# Mutating a minibinder against a bacterial acetyltransferase

The target was [ribosomal protein bS18]-alanine N-acetyltransferase from Faecalicoccus.

Target sequence: MTFVLMEEKDLDLVCELEGQCFKNPWDHKQCLYELRENPFSQGILLKEEEQIVGYAFLWITFELAQLARIGIDPKFRQKGYGTILMKHLIEIAQRQGCDVFTLEVRESNQQARALYESSGLIEINRSKQYYPDGEDAIVYSMGI

Starting binder sequence: MRRRYTPEEAREILERMIEQFREPHGGDLDEAEELAEEALEGGEIDVAALALFLRRLMDIVYD

Here is the predicted structure of the unmutated complex.
């Protein structure tokens, strides 16, 4: 398996995965904005034998790394790929000199929360009514 | 997870984040500046507050 930087040619597939992973997927325009216009953003792909099995958008602002988005193709879930991708993202942040890795997730998203906790992140805050439908976000963080 | 930013550190970080988008955005960033002032009202800010601000900033600039 390999990790590669996301490029614009990958966005059709990334957006397809977005629709499979999220009720409110980022659209092509938003993903393109991340690659072209967000100076803090990196897109990362996890590939297995030429197939994209997962993706992430990672924001690095000075010493802070923030996982903006992560998705695993449903056909490849429960095979450890989420853990592998998380480890790689944390390693990117460490090499870039960050001292903290953080993210936000829906309170109800038990699968993602389990992944983050098993990756070493701990809950540090809850943001009330963070999501448009009024659901709270759980803020996770770890020192790196 | 005890990273906290003094008001001076936080203001500098928030202003630099907003400034990265001022010219390319081409539009009014008053909403982003208001959010920054709200974030600073409590004095020190923590990692969670800074991360949530960046999310809101991206919503503003993406629009």
């Amino acid at each position: 398996m390999t990790f590669v930087l996301m490029e614009e040619k990958d966005l059709d597939l990334v957006c397809e995965l977005e629709g499979q992973c999220f009720k409110n997927p980022w659209d092509h325009k938003q993903c393109l904005y991340e690659l072209r216009e967000n100076p803090f953003s990196q897109g990362i792909l996890l590939k297995e034998e030429e197939q994209i099995v997962g993706y992430a958008f990672l924001w690095i602002t000075f010493e802070l790394a923030q996982l903006a988005r992560i998705g695993i193709d449903p056909k490849f879930r429960q095979k450890g790929y989420g853990t592998i991708l998380m480890k790689h993202l944390i390693e990117i942040a460490q090499r870039q000199g960050c001292d903290v890795f953080t993210l936000e997730v829906r309170e109800s998203n038990q699968q993602a929360r389990a992944l983050y906790e098993s990756s070493g992140l701990i809950e540090i805050n809850r943001s009330k009514q963070y999501y448009p439908d009024g659901e709270d976000a759980i803020v996770y963080s770890m020192g790196i | 997870m005890r990273r906290r930013y003094t008001p001076e550190e936080a203001r500098e970080i928030l202003e630099r984040m907003i400034e990265q988008f001022r010219e390319p955005h081409g539009g009014d960033l008053d909403e982003a500046e208001e959010l920054a002032e709200e974030a600073l009202e409590g004095g020190e800010i923590d990692v969670a507050a800074l991360a949530l601000f960046l999310r809101r900033l991206m919503d503003i600039v993406y629009d």

All structures and outcomes below are a model's predictions, plausible but never checked by measurement.

## Trial 1: M1W+M58E+Y62N

Compared with the starting design, M1W+M58E+Y62N was computed to be strongly unfavorable. The binder's Y62 had hydrogen-bonded to target D27 and the Q30 backbone while lying against K29, Q30 and Y33; the smaller asparagine reached only Q30. Binder E58 kept methionine's contact with target W59 and added a hydrogen bond to Q30, but sat near target E34, which probably repelled it. The new N-terminal tryptophan found no lasting partner, and the binder shifted.

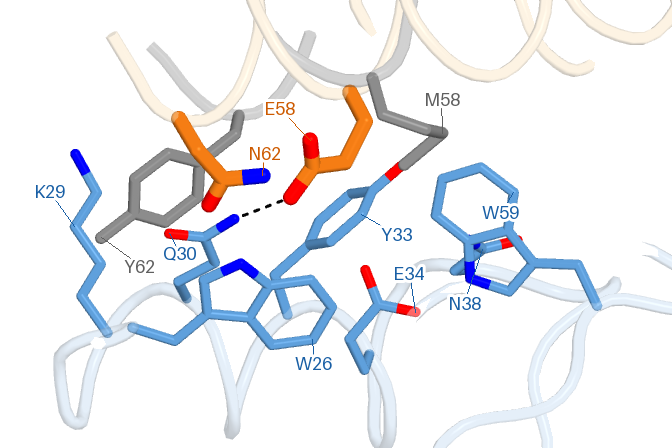
Y62N and M58E, with old side chains in gray and new ones in orange, beside target residues in blue, including Q30, Y33, E34 and W59. These views use one predicted model apiece and draw its polar contacts as dashes; a bond that most other predictions lack is treated as absent in the text.

## Trial 2: A48V+R55N+Y62D

A48V+R55N+Y62D was also computed to be highly unfavorable, and the binder could not be placed reliably. In its third helix, R55 had lain against target W59, formed a salt bridge with E104 and hydrogen-bonded to the backbone of L67 and A68. Short, neutral asparagine seems unable to do all that, although the other mutations altered contact residues too.

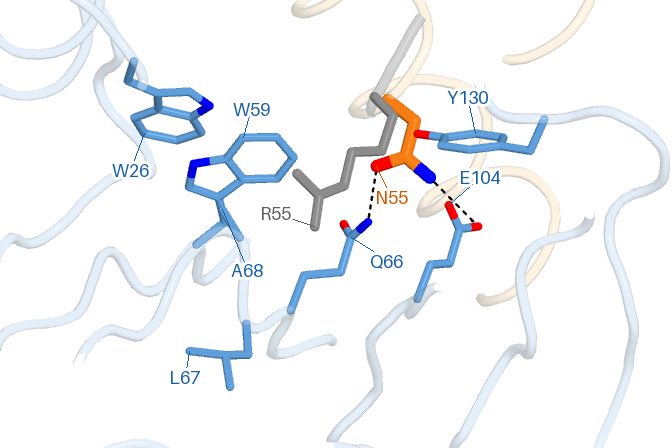
R55N among target residues including W59, L67, A68 and E104.

## Trial 3: F21I+L50F+L52Y

The computed effect of F21I+L50F+L52Y was very unfavorable, leaving no dependable binding geometry. Binder F21 had touched target P39 and F40, while the two leucines had met target L64 and the E104, S127 and Y130 patch, respectively. Aromatic rings may have been too bulky for those leucine sites.

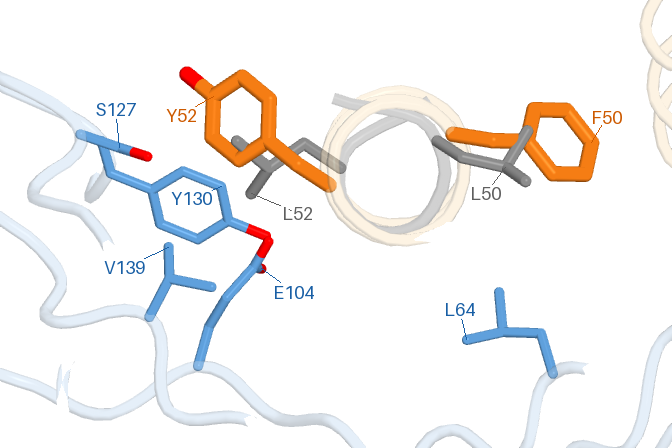
L52Y and L50F with target L64, E104, S127, Y130 and V139.

## Trial 4: M17G+Q20M+M58Y

M17G+Q20M+M58Y was computed to be markedly unfavorable, with the binder's position uncertain. Glycine removed the first-helix side chain that had rested on target T61, and it also tends to destabilize helices. Tyrosine may have crowded target W59, where flexible methionine had fitted.

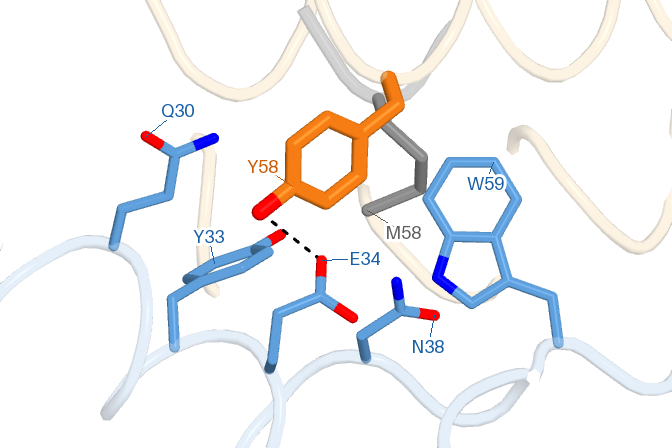
M58Y near target Q30, Y33, E34, N38 and W59.

## Trial 5: M1T+L54Y+R55L

For M1T+L54Y+R55L, the prediction was strongly unfavorable and yielded no well-defined complex. Leucine could not reproduce binder R55's salt bridge with target E104 or its hydrogen bonds. Binder L54 had nestled against target F40, W59 and T61, where tyrosine perhaps lacked room.

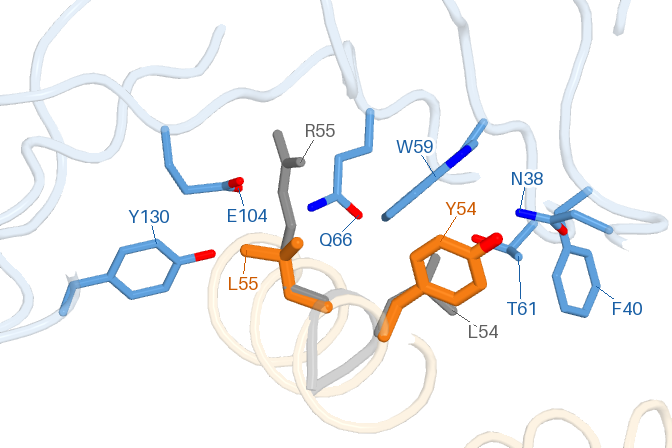
R55L and L54Y overlaid on the earlier pose, with target F40, W59, T61 and E104.

## Trial 6: L50Q+M58E+V61I

L50Q+M58E+V61I was computed to be far less favorable than the starting design, which remained the running best. No trustworthy placement emerged. The three original side chains had made nonpolar contacts with target L64, W59 and Y33, respectively. Making the first two polar may have been costly, especially with glutamate again introduced near target E34.

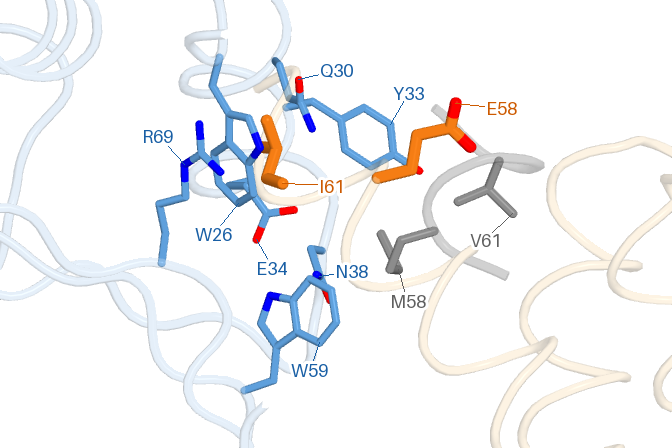
V61I and M58E overlaid on the earlier pose, with target Y33, E34 and W59.

## Trial 7: R2N

R2N was computed to be favorable and became the running best. In the binder's N-terminal loop, arginine had made no consistent contact, whereas the shorter asparagine settled against target I124. Binder R3 gained a salt bridge with target D99, although binder L52 lost contact with target E104. A better-seated loop plausibly explains the gain.

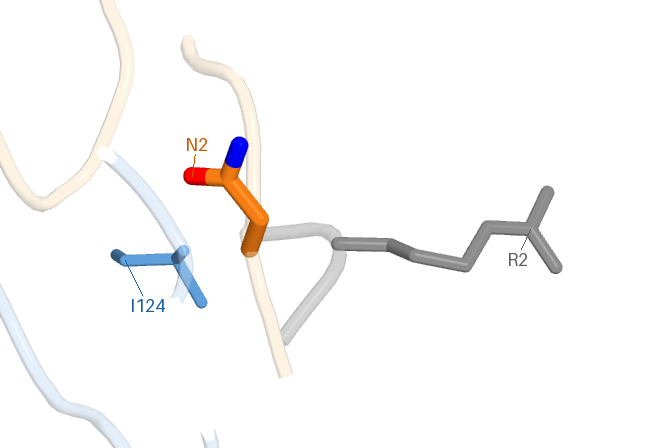
R2N beside target I124.

## Trial 8: R3E+I13V+P24A

Adding R3E+I13V+P24A was computed to be very unfavorable, and the binder lacked a reliable position. Binder I13 had only grazed target F62, and binder P24 had no regular partner. The likeliest cause was therefore the charge reversal, which put an acid in place of the arginine paired with target D99.

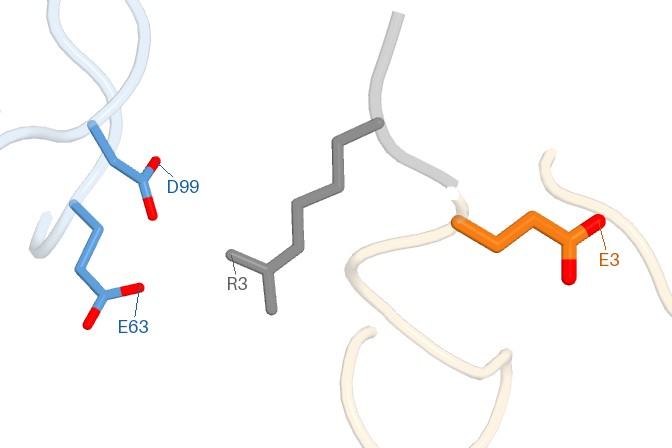
R3E overlaid on the earlier pose, with target E63 and D99.

## Trial 9: F21M

On its own, F21M was computed to be strongly unfavorable. The first-helix phenylalanine had rested on target P39 and F40, but methionine met target Y33 instead. The binder shifted, losing its N2 contact with target I124 and its R3 pairing with target D99. In this background, the ring apparently helped hold the binder in register.

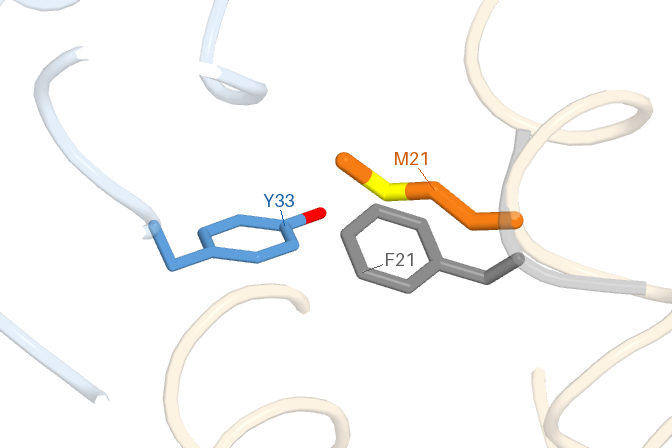
F21M and target Y33, with the old binder overlaid on the new pose.

## Trial 10: R3K+Q20M+Y62W

R3K+Q20M+Y62W was computed to be roughly neutral and was not kept. Lysine lost the salt bridge to target D99, while methionine touched target P39 as well as F40. Tryptophan preserved packing against target K29, Q30 and Y33, without tyrosine's hydrogen bond. Extra packing may have offset the lost polar interactions.

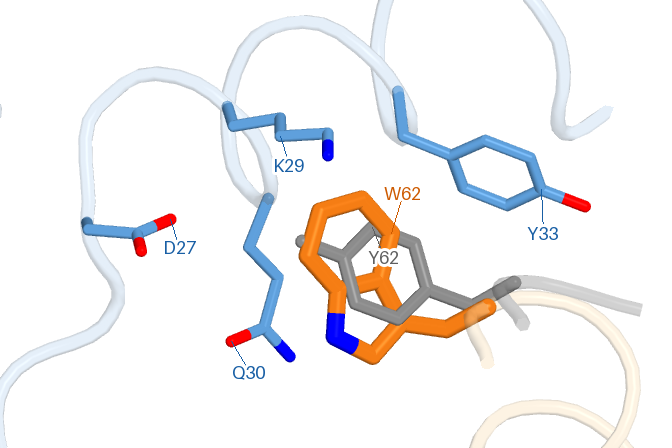
Y62W with target D27, K29, Q30 and Y33.

## Trial 11: Q20W+F21W+R55F

The model found Q20W+F21W+R55F highly unfavorable and could not settle on a complex. Two adjacent tryptophans may have overfilled the space around target P39 and F40. Phenylalanine also lacked the charge and hydrogen-bond donors with which binder R55 had engaged target E104, Y130 and the A68 backbone.

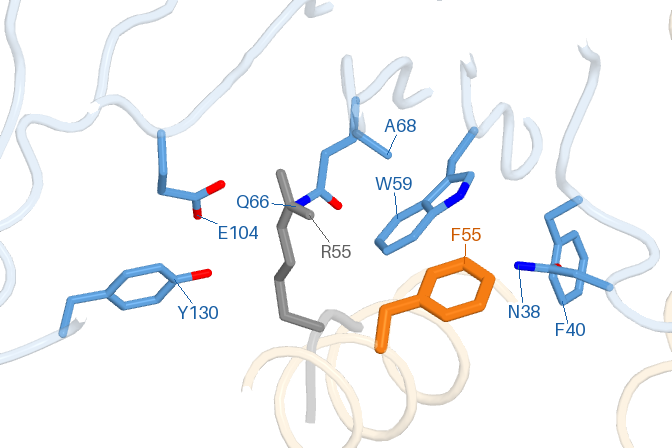
R55F among target residues including W59, A68, E104 and Y130.

## Trial 12: R16E+F21M+A51I

R16E+F21M+A51I was computed to be sharply unfavorable, with no credible placement. F21M alone had already been costly in this background. In addition, binder R16 had lain against target F62, and the backbone of binder A51 had hydrogen-bonded to target Q66, a close approach that isoleucine might obstruct.

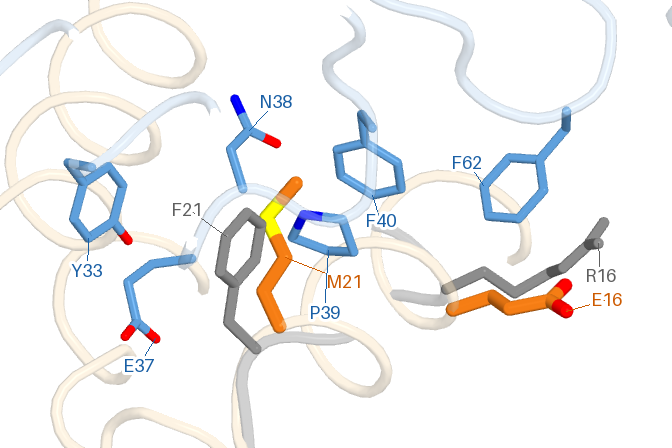
F21M and R16E overlaid on the earlier pose, with target P39, F40 and F62.

## Trial 13: M1F

The single mutation M1F was computed to be very unfavorable, leaving the binding geometry unresolved. In the running best, binder M1 made a backbone hydrogen bond to target S141 and touched G143. A rigid ring presumably fitted the end of the target chain less well than flexible methionine.

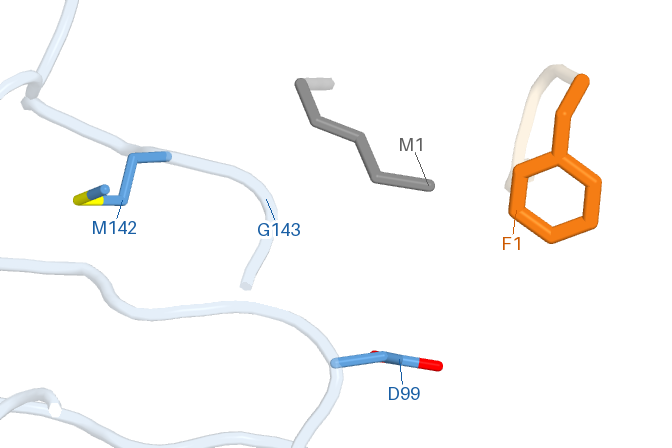
M1F overlaid on the earlier pose, with target D99, M142 and G143.

## Trial 14: R16W+A51N+M58Q

R16W+A51N+M58Q gave a strongly unfavorable prediction and no reliable complex. Binder M58 had contacted the rings of target F40 and W59, which may suit polar glutamine poorly. Larger side chains beside target F62 and Q66 could also have interfered.

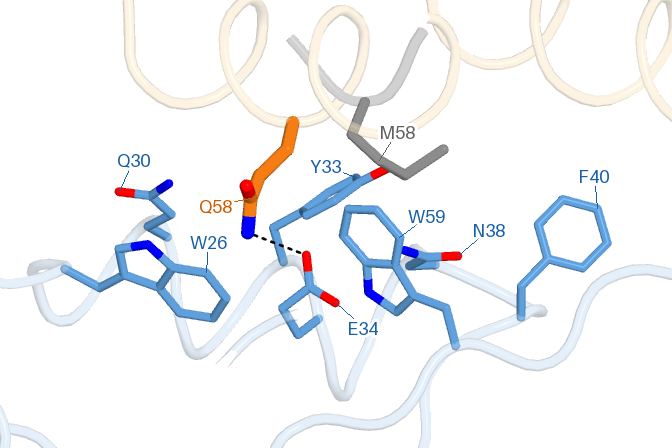
M58Q with target residues including Y33, E34, F40 and W59.

## Trial 15: F21M+M58V+Y62R

Together, F21M+M58V+Y62R were computed to be favorable, and all three were carried forward. This time binder M21 stayed on target P39 and F40. Valine retained contact with target W59, and arginine lay along target Q30 and Y33. In the binder's loop, P24 gained contact with target P39 and H25 hydrogen-bonded to target Y33, which binder V61 no longer touched. The two third-helix mutations apparently let methionine fit where it had previously been harmful.

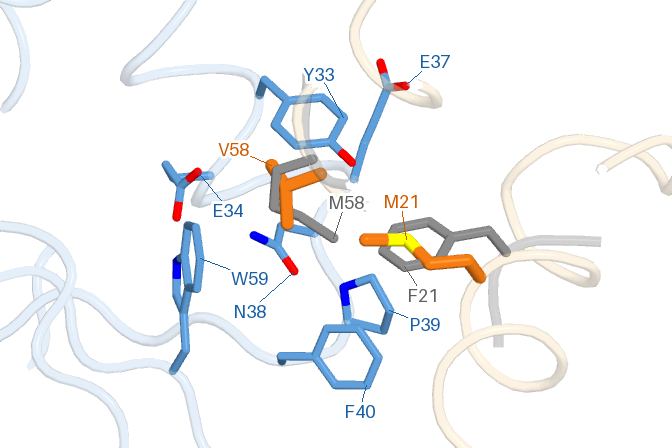
F21M and M58V with target residues including Y33, P39, F40 and W59.

## Trial 16: H25D

Against the new running best, H25D was computed to be highly unfavorable. Histidine had leaned on target Y33 and hydrogen-bonded to it; aspartate held no contact, and the binder adopted a different pose. A negative charge may be unwelcome near this stretch of the target, which includes E34 and E37.

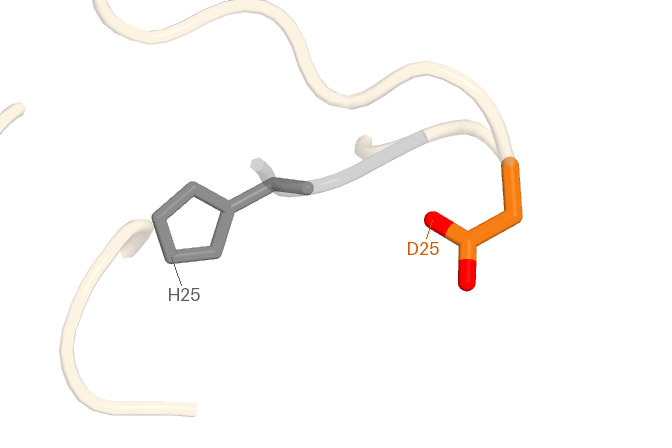
H25D, with the old binder overlaid on the new pose and no target residue near enough to draw.

## Trial 17: M17N+Q20E+L54N

M17N+Q20E+L54N was computed to be favorable and joined the running best. Binder N17 kept the contacts with target F40 and T61, while binder E20 reached target F62 as well as F40. Binder N54 left target F40 but stayed against W59 and gained a hydrogen bond to Q66. Binder L50, R55 and L57 gained contacts with target L64, Y130 and F40, respectively. Asparagine's amide plausibly suited target Q66, though no mutation was tested alone.

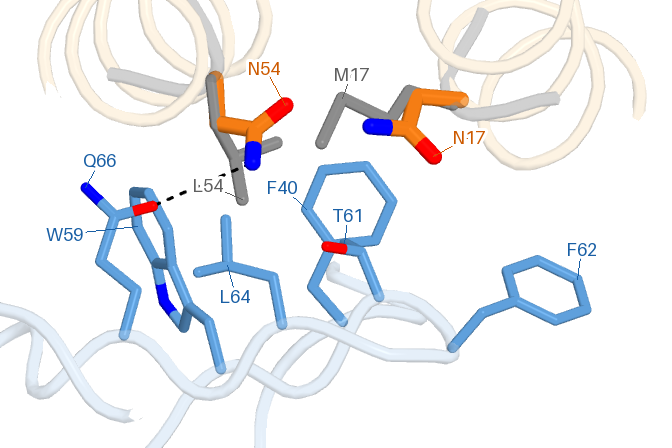
L54N and M17N with target residues including F40, W59, T61 and Q66.

## Trial 18: P24A+A36L+D59E

The computed effect of P24A+A36L+D59E was essentially neutral, so the running best stood. Alanine touched target P39 as proline had, and the other two positions had no persistent contacts. Binder H25 gained interactions with target E37 while binder N54 lost its hydrogen bond to target Q66, perhaps an even trade.

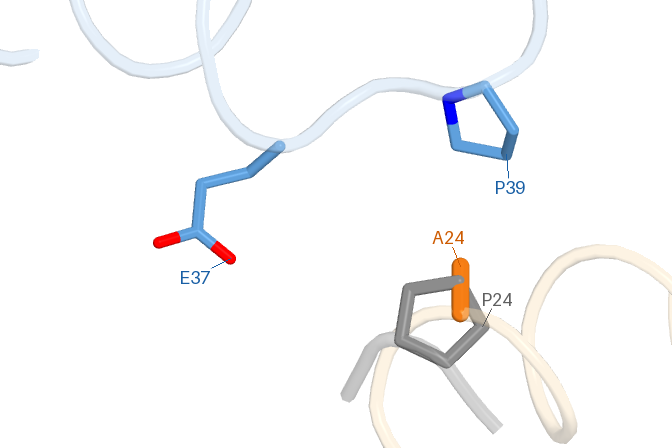
P24A beside target E37 and P39.

## Trial 19: E12R+E33Y+D63N

E12R+E33Y+D63N was computed to be favorable and was kept. These binder positions, in the first helix, second helix and C-terminal tail, had no stable target contact before or after, so the contacts do not explain the gain. Removing three acids might have eased long-range repulsion. Binder H25 lost its interactions with target Y33, suggesting that their loss alone did not explain the H25D result.

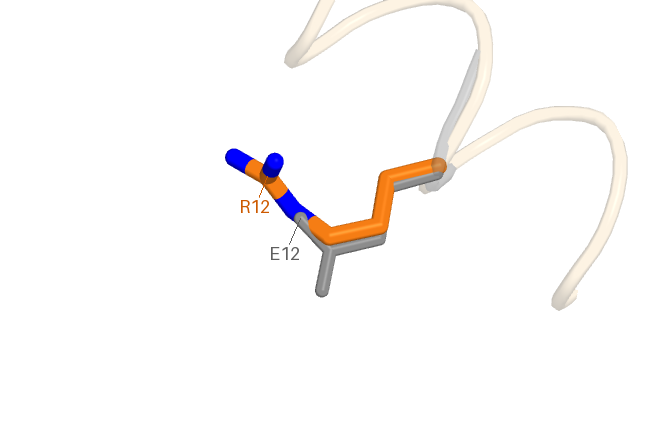
E12R, with no target residue near enough to draw.

## The resulting design and what the target wants

The best design combined R2N+E12R+M17N+Q20E+F21M+E33Y+L54N+M58V+Y62R+D63N. It was computed to be far more favorable than the start, with a confidently predicted interface.

Final binder sequence: MNRRYTPEEARRILERNIEEMREPHGGDLDEAYELAEEALEGGEIDVAALALFNRRLVDIVRN

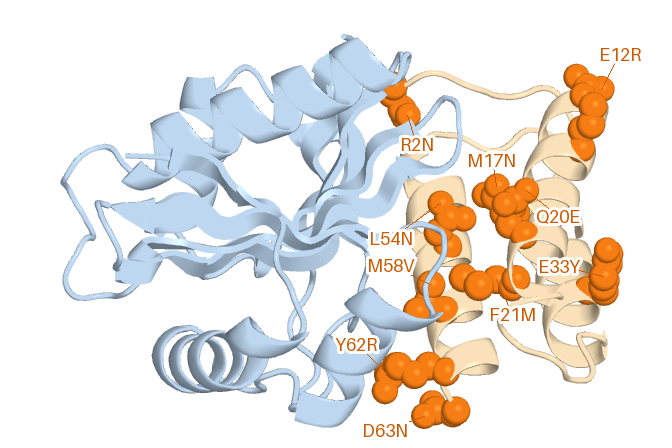
The whole final complex, with the target in pale blue, the binder in pale orange and side chains that differ from the start as orange spheres.

The predictions favor a third helix built around binder R55, whose long side chain lay on target W59 while its charged tip paired with E104 and donated hydrogen bonds. Every variant replacing it fared much worse, though each carried other mutations. Around it, they favor aliphatic side chains at binder positions 47, 50, 52, 57 and 58, alanines at 48 and 51, and a compact residue at 54, where asparagine reached target Q66. Binder position 62 appears to need a long or aromatic side chain against target Q30 and Y33.

In the first helix, binder positions 16, 17, 20 and 21 covered target P39, F40, T61 and F62. The predictions support arginine at 16, allow polar residues at 17 and 20, and favor a hydrophobic residue at 21, where methionine worked only alongside M58V+Y62R. At the binder's N-terminus, they favor M1 and N2, with a basic residue at 3.

The predictions argue against an aromatic residue at binder position 1 and aspartate at 25. Less certainly, because the mutations came in groups, they also disfavor acids at 3, 58 and 62, short side chains at 62, and aromatic rings at 50, 52, 54, 55 and 58.